User: I have a metallophosphoesterase from Burkholderiaceae and a 65-residue minibinder. How does the starting design sit on it?

Target: MSFVQRFTRNTCGRDFAVGDIHGHFTLLQRRLEEIGFDAGQDRLFSVGDLVDRGPESDDALDWIDHPWFHAVRGNHEDMAIRWPSGNMDRANYAANGGSWNITNPRAHQLAVSSALGALPIAIEVETETGLVGIVHADCPRPTWSEFTAELVDPDLANSRRRALFEHALWSRDRIQGEDHTSVPDVRAVIVGHTPLKRPAVLGNVHFIDTGGWYRDGYFTLIDLATLETMPPTPKKLEWQDA

Starting binder: MSELARRFLSKIMKNIERSGIDPEVIREVLENELRQLEAEDREGRLLERDKAFMEAIAEAKKAYD

This is the structural model for those sequences.
């Protein structure tokens, strides 16, 4: 189990990242079919938030066993991991859509915690156009390599590790502050967490949570080699939302 | 109730019955979840699958009223 997972370049097919899923795997499957996703050649990388709110949160366990599907932990996976050990307040977890897990048998809650606990905090994907990083909310350090070095540092103090995880999984500071500072040692960083009407790019940080679980939202897929979104983002409109 | 809602309900009730959780906690959690779904429905944000899920939650809650 590693907090950072690395993938070499896909020489057979395409690599996509997808925004937050929140237990809507049937809709995601339809979206993959619409774009001709080929599970034998293509790979899909989730920015996390596989669970909570949606009626299919339990399906996350089946999805993470697919050899073509890979995910980082989101803040909702972190809550599910913490739940059976008593390290998560019930009222808070329920308010975040965790009722599906709260009402499950304890053996199931433990299985969920174990399966989601095997997910990394960060993913790196080599592409023909450069290295792409994936993390749920934000890159907590000025460079990607500083972030990943701390994630795998066995001597990192517990309080610093907790702060690192909190920033990586929960922070909205970059998007709320409109921080255009790039992460210079990667081609791009792909994040979710903050639902937007359209994808946004701040520096080289790509925000792709477009609320695919809402009636008026949709799943954004981003091609990791080209950084083009599916569906395409209209250039003029994406910079005027506020 | 739709076939989809019946499938959601069957899964919900099976897990709850196997959980051994205090019925008052179950009722509280289902009531809170139903309230959240109803708020989303009033805002027009629920997908059809989520409306079926809301229907299943409402039905499950009746067993604990």
């Amino acid at each position: 189990m590693s907090f950072v997972q690395r993938f070499t370049r896909n020489t057979c097919g395409r690599d996509f990242a997808v925004g937050d899923i929140h237990g809507h795997f049937t809709l995601l499957q339809r979206r993959l079919e619409e774009i001709g996703f080929d599970a034998g050649q293509d790979r899909l990388f989730s920015v996390g938030d596989l669970v909570d709110r949606g009626p299919e949160s339990d399906d996350a366990l089946d999805w993470i066993d697919h050899p073509w599907f890979h995910a980082v932990r989101g803040n909702h996976e972190d809550m599910a991991i913490r739940w059976p050990s008593g390290n998560m307040d019930r009222a808070n977890y329920a308010a975040n859509g965790g009722s599906w897990n709260i009402t499950n048998p304890r053996a199931h809650q433990l299985a969920v915690s174990s399966a989601l606990g095997a997910l990394p905090i960060a993913i790196e994907v080599e592409t023909e156009t450069g290295l792409v990083g994936i993390v749920h909310a934000d890159c907590p350090r000025p460079t990607w390599s500083e972030f990943t070095a701390e994630l795998v540092d066995p001597d990192l103090a517990n309080s610093r590790r907790r702060a690192l995880f909190e920033h990586a999984l929960w922070s909205r500071d970059r998007i709320q502050g409109e921080d255009h500072t790039s992460v210079p040692d990667v081609r791009a960083v792909i994040v979710g967490h903050t639902p937007l009407k359209r994808p946004a790019v701040l520096g080289n940080v790509h925000f792709i949570d477009t609320g695919g679980w809402y009636r008026d939202g949709y799943f954004t897929l981003i091609d990791l080699a080209t950084l083009e979104t599916m569906p395409p983002t209209p250039k003029k409109l994406e910079w005027q939302d506020a | 109730m739709s076939e989809l809602a019946r499938r959601f309900l069957s899964k919900i009730m099976k897990n709850i019955e196997r959980s051994g959780i205090d019925p008052e906690v179950i009722r509280e959690v289902l009531e809170n979840e139903l309230r959240q779904l109803e708020a989303e429905d009033r805002e027009g944000r629920l997908l059809e699958r989520d409306k079926a899920f809301m229907e299943a939650i409402a039905e499950a809650k009746k067993a604990y009223d």

Expert: Every structure and binding effect here comes from computation, not measurement. The binder's first helix lies by target Pro55, Asp58 and Asn104, and its second runs along Arg90, Ser99 and Thr103. The following loop rests on target Trp213 to Arg215, and the third helix meets His24, Pro55 and Glu56.

User: The first round swaps binder Glu28 to Trp, Gly44 to Met and Arg45 to Ala. Glu28 pairs with target Arg90, Gly44 grazes Arg215, and Arg45 rests on Tyr214 with a backbone bond to Arg215. Which version ranks higher?

Expert: The starting design, by a wide predicted margin. The variant finds no reliable placement. Losing the salt bridge or crowding the loop could be responsible.

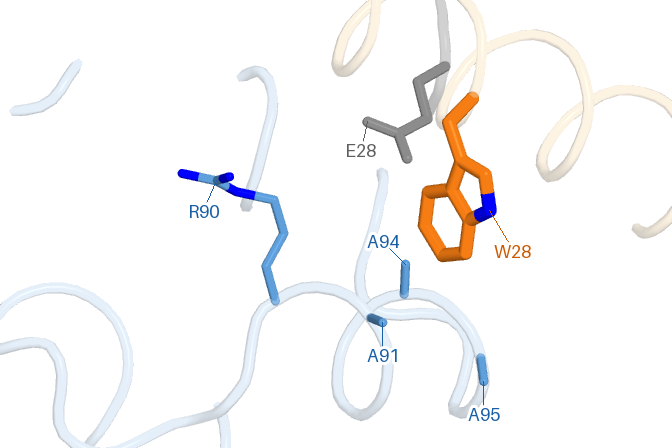
Binder Glu28 to Trp near target Arg90 and Ala94, with the old side chain gray, the new one orange and target residues blue. Here and below, any dashes link polar atoms that lie close in one sampled model; only those that persist from model to model count as bonds in the text.

User: Keep or toss Leu46 to Glu, Leu47 to Ile and Asp50 to Thr? Leu46 brushes target Arg215, Leu47 nestles against Leu27 and Trp213 to Arg215, and Asp50 hydrogen-bonds to His24.

Expert: Toss; predicted binding is far worse, with no dependable pose. Ile and Thr both branch near the backbone, which may fit these sites poorly.

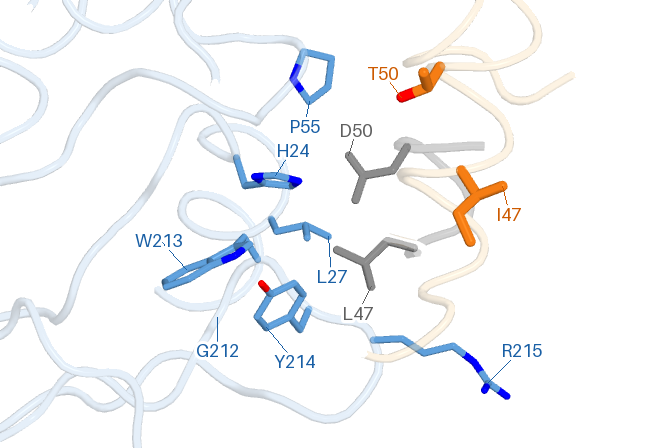
Leu47 to Ile and Asp50 to Thr, overlaid on the earlier pose by target His24, Leu27 and Tyr214.

User: Binder Phe8 and Phe53 both lean on target Pro55, and Asp50 bonds to His24. My colleague thinks Phe8 to Tyr, Asp50 to Asn and Phe53 to Met would weaken binding. True?

Expert: No, predicted binding is comparable, and the starting design stays. Tyr8 and Met53 still cover Pro55. Asn50 keeps the His24 bond and adds one to target Arg53's backbone, suggesting that position 50 can do without a charge.

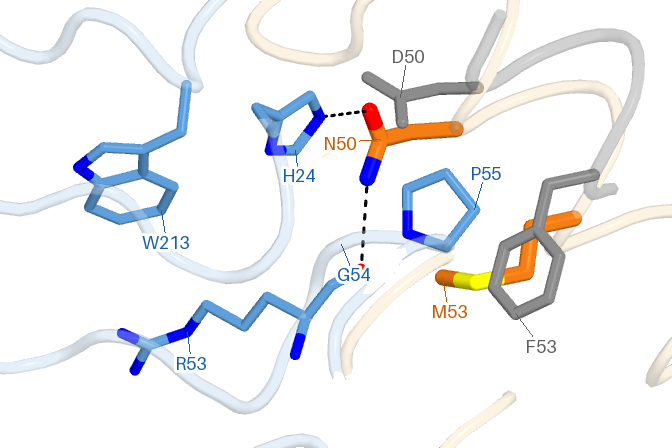
Asp50 to Asn and Phe53 to Met beside target His24, Arg53 and Pro55.

User: Is binding preserved, improved or reduced by Glu33 to Tyr, Arg49 to Lys and Phe53 to His? Glu33 touches target Ser99, Arg49 meets Thr26 and pairs with Glu56 near the like-charged Arg30, and Phe53 covers Pro55.

Expert: Greatly reduced in the prediction, with no trustworthy pose. The more polar His may cover proline less well, though any of the swaps could be responsible.

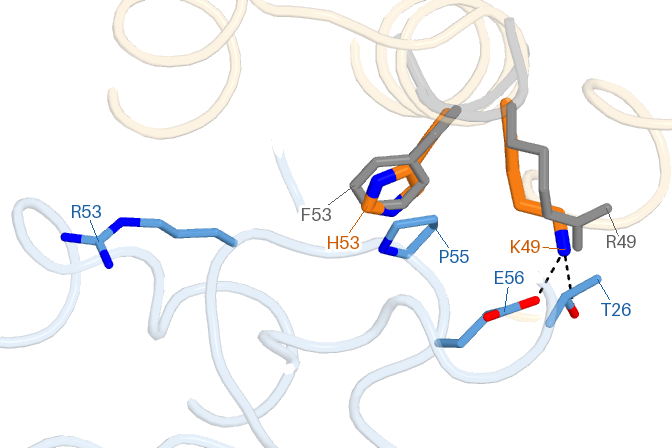
Arg49 to Lys and Phe53 to His near target Thr26, Pro55 and Glu56.

User: Would Gln36 to Met, Arg45 to Glu and Leu46 to Asp disrupt binding? Gln36 hydrogen-bonds to target Ala94's backbone, while Arg45 and Leu46 lie along Tyr214 and Arg215.

Expert: Yes, severely, according to the prediction; no clear placement emerges. Met cannot make glutamine's bond, and the loop's new acids might be repelled by nearby target Asp216.

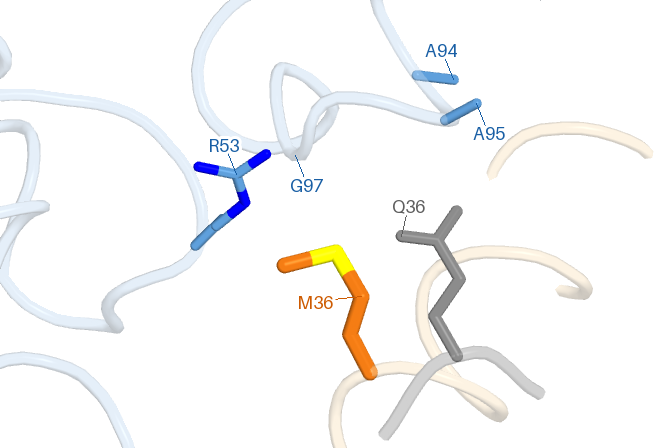
Gln36 to Met beside target Arg53, Ala94 and Ala95.

User: Rank Asn15 to Arg, Leu47 to Phe and Phe53 to Tyr against the starting design. Asn15 touches target Asn104 and Pro105, Leu47 sits between Leu27 and the Tyr214 loop, and Phe53 is on Pro55.

Expert: The variant is predicted to bind more strongly and becomes the best design so far. Arg15 forms a salt bridge with target Asp58, Phe47 contacts His24, Leu27, Tyr214 and Arg215, and Tyr53 stays on Pro55. Binder Glu40 also reaches Tyr214. The added charge pair and larger hydrophobic side chain may both help.

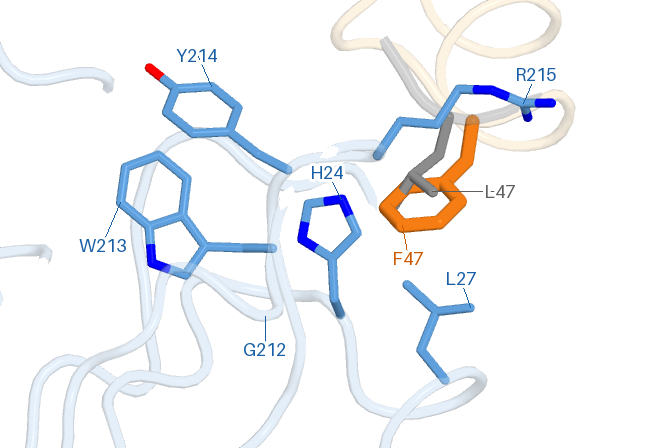
Leu47 to Phe among target His24, Leu27, Trp213 and Tyr214.

User: Building on that, keep or toss Lys11 to Asn, Glu28 to Leu and Gln36 to Phe? Lys11 pairs with target Asp58, Glu28 with Arg90, and Gln36 bonds to Ala94.

Expert: Toss; computed binding falls sharply and the pose becomes uncertain. Giving up two salt bridges and a hydrogen bond together is a plausible cause.

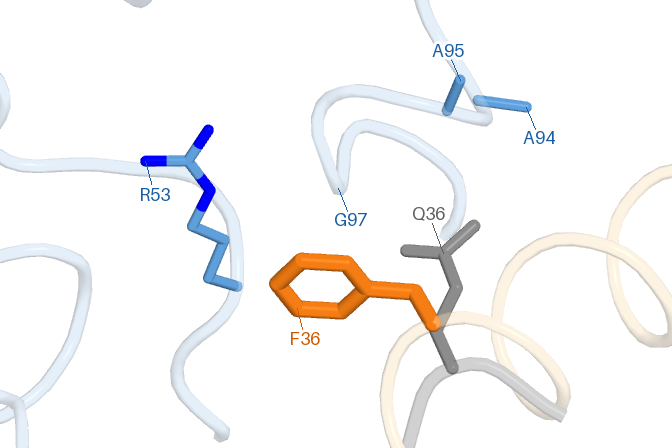
Gln36 to Phe near target Arg53, Ala94 and Gly97.

User: My colleague expects poorer binding from Ile16 to Val, Glu28 to Asp and Gln36 to Met. Ile16 skims target Thr103, and the other two hold Arg90 and Ala94. Your opinion?

Expert: The prediction agrees, and the drop is large. Yet Val16 packs against target Thr103, Asp28 keeps the salt bridge, and Met36 lies on Arg53 and Ala95. The Ala94 hydrogen bond goes, as does binder Arg49's contact with Thr26, but these hardly explain so large a loss.

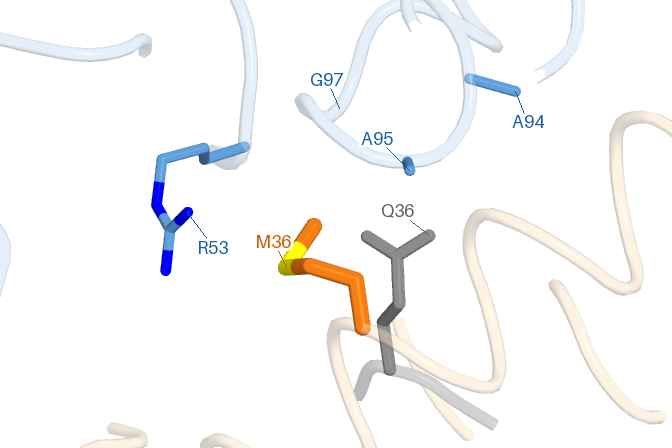
Gln36 to Met against target Arg53 and Ala95.

User: Do Glu28 to Ser, Glu33 to Lys and Arg49 to Met preserve, improve or reduce binding? The old residues meet target Arg90, Ser99, and Thr26 and Glu56, respectively.

Expert: They reduce predicted binding heavily, and the binder shifts. Ser28 makes no lasting contact, Lys33 bonds to target Arg53's backbone, and Met49 spreads over His24, Leu27, Pro55 and Glu56. Binder Lys11 trades Asp58 for Asp59. Losing the Arg90 bridge may let the second helix slip.

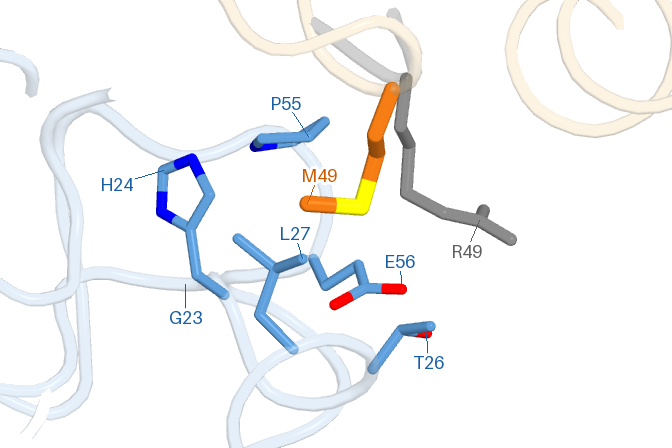
Arg49 to Met among target His24, Leu27, Pro55 and Glu56.

User: Would Arg15 to Asn, Glu33 to Asp and Arg45 to Asn disrupt binding? Arg15 pairs with target Asp58, Glu33 touches Ser99, and Arg45 holds Tyr214 and Arg215.

Expert: Yes, predicted binding is weaker. Asp33 and Asn45 retain their predecessors' contacts, while Asn15 returns to target Asn104 and Pro105. The missing Asp58 bridge is the likeliest cause, though it is not isolated.

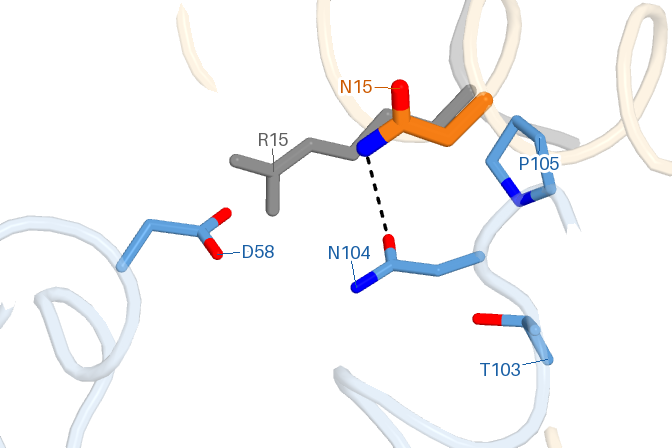
Arg15 to Asn near target Asp58, Asn104 and Pro105.

User: Rank Lys11 to Glu, Val29 to Met and Arg45 to Glu against the best design so far. Lys11 pairs with target Asp58, Val29 tucks against Ser99, Ile102 and Thr103, and Arg45 rests on Tyr214.

Expert: The best design so far is predicted to bind much more strongly; the variant has no convincing pose. Glu11 would face another acid, and Met29 may be too long for valine's niche.

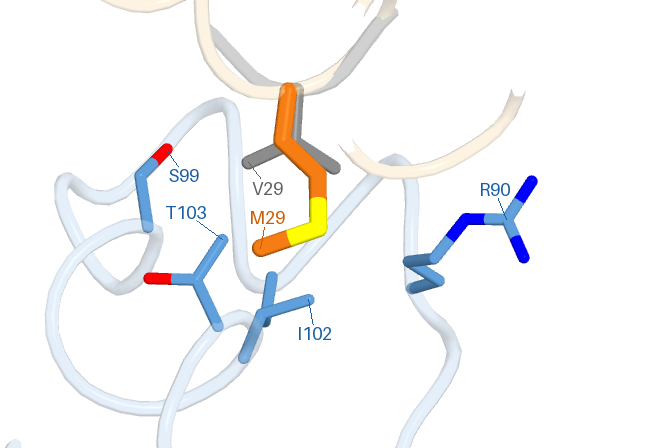
Val29 to Met, overlaid on the earlier pose by target Ser99, Ile102 and Thr103.

User: Glu33 to Arg, Gly44 to Ser and Asp50 to Val: keep or toss? The old residues touch target Ser99, Arg215 (lightly) and His24, respectively.

Expert: Toss; modelled binding is far worse, without a settled placement. Valine's side chain cannot hydrogen-bond to His24, and the binder's loop may need glycine's flexibility.

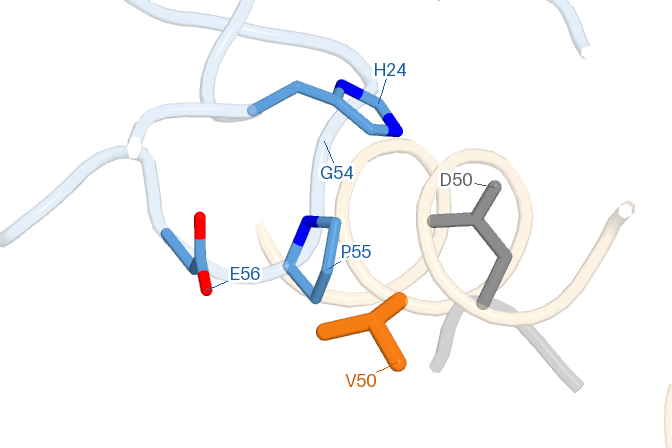
Asp50 to Val, overlaid on the earlier pose by target His24 and Pro55.

User: My colleague thinks Asn32 to Gly, Glu33 to His and Arg49 to Met weaken binding. Asn32 has no regular partner, Glu33 touches target Ser99, and Arg49 meets Thr26 and Glu56. Is that so?

Expert: No, predicted binding is stronger, making this the best design so far. His33 hydrogen-bonds to target Ser99 and the backbones of Arg53 and Ala94, and packs against Gly97. Gly32 just reaches Ala94 and Ala95, perhaps letting the helix approach more closely. Met49 covers His24, Pro55 and Glu56, but it also appeared in a much poorer variant, so it cannot guarantee a gain. Binder Arg15 adds bonds to Trp100 and Asn104, while Gln36 loses its Ala94 bond.

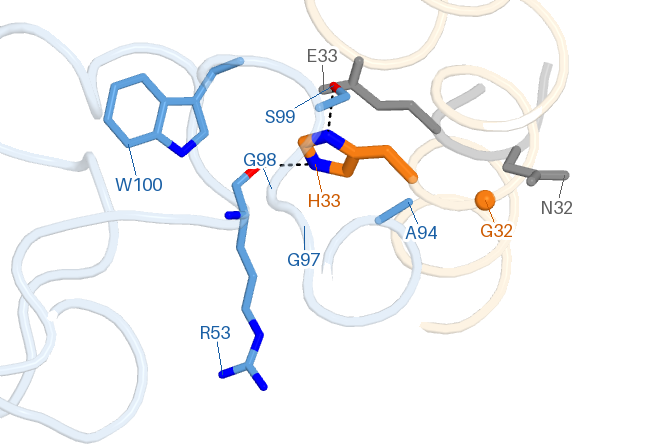
Glu33 to His and Asn32 to Gly beside target Arg53, Ala94, Gly97 and Ser99.

User: From there, is binding preserved, improved or reduced by Ser19 to Asp, Glu40 to Lys and Met49 to Ile? Ser19 grazes target Thr103 to Pro105, Glu40 bonds to Tyr214, and Met49 covers His24, Pro55 and Glu56.

Expert: Sharply reduced in the prediction, and the binder sits differently. Asp19 brushes target Ser114 and Ala115, Lys40 pairs with Asp59, and Ile49 meets Trp68. The charge reversal or branched Ile may unsettle the previous fit.

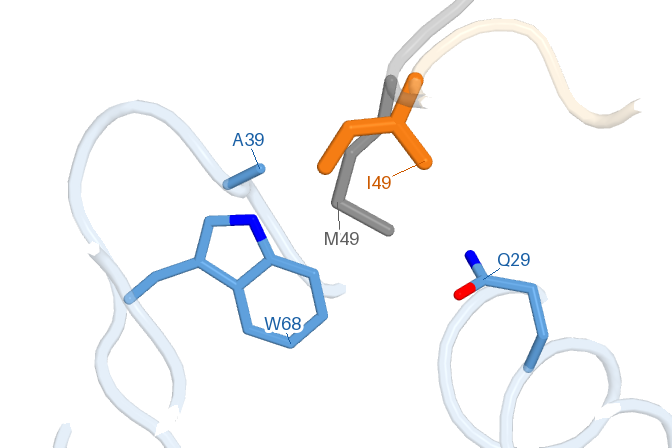
Met49 to Ile near target Gln29, Ala39 and Trp68, with the earlier binder superimposed on the variant.

User: Would Ile21 to Val, Leu37 to Gln and Leu46 to Phe disrupt binding? Ile21 rests on target Thr103, while the leucines only skim Arg53 and Arg215.

Expert: Yes, predicted binding drops steeply, leaving no reliable pose. Such modest contacts explain little; these residues may support the binder's own fold.

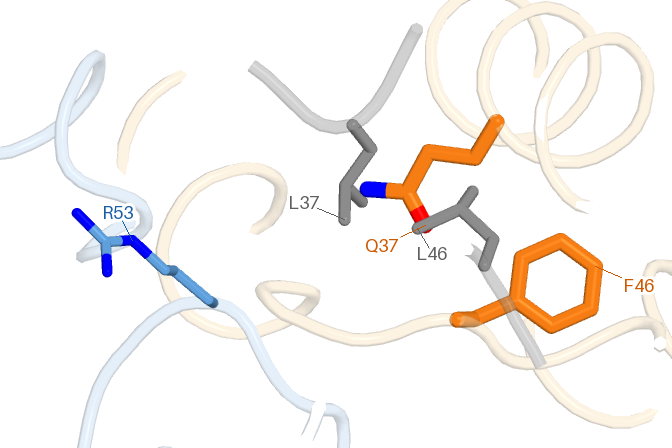
Leu46 to Phe and Leu37 to Gln, overlaid on the earlier pose near target Arg53.

User: Which design is best overall, and what does this target want?

Expert: The one carrying Arg15, Gly32, His33, Phe47, Met49 and Tyr53. It is predicted to bind far better than the start, with a confidently modelled interface.

Final binder: MSELARRFLSKIMKRIERSGIDPEVIREVLEGHLRQLEAEDREGRLFEMDKAYMEAIAEAKKAYD

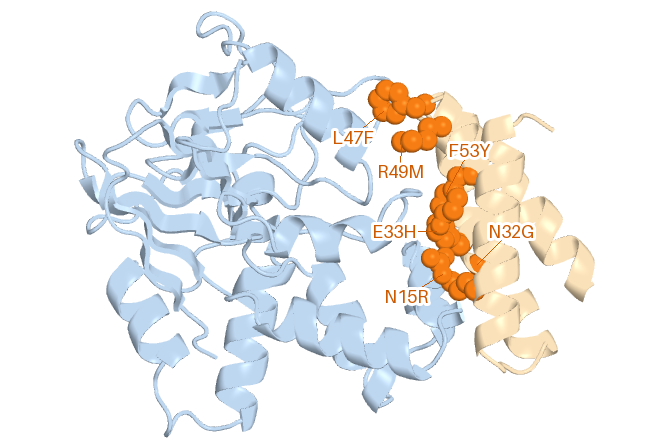
The final complex, target pale blue and binder pale orange, with side chains that differ from the start as orange spheres.

The predictions favor opposite charges at two sites: binder Arg15 for target Asp58, and Glu28 for Arg90. They favor hydrophobic side chains at binder positions 16, 21, 26 and 29 along target Ile102 and Thr103, Phe47 against Leu27 and Tyr214, and nonpolar cover for Pro55 from positions 8, 49 and 53. Hydrogen bonds come from His33, beside a small Gly32, to target Ser99 and nearby backbone, from Asp or Asn at 50 to His24, and from Glu40 and the binder's loop backbone to Tyr214 and Arg215.

They disfavor replacing Glu28 or Gly44, putting acids at 45 or 46, reversing the charge at 11 or 40, and placing Thr or Val at 50. Since every swap comes in a group, these preferences remain inferences.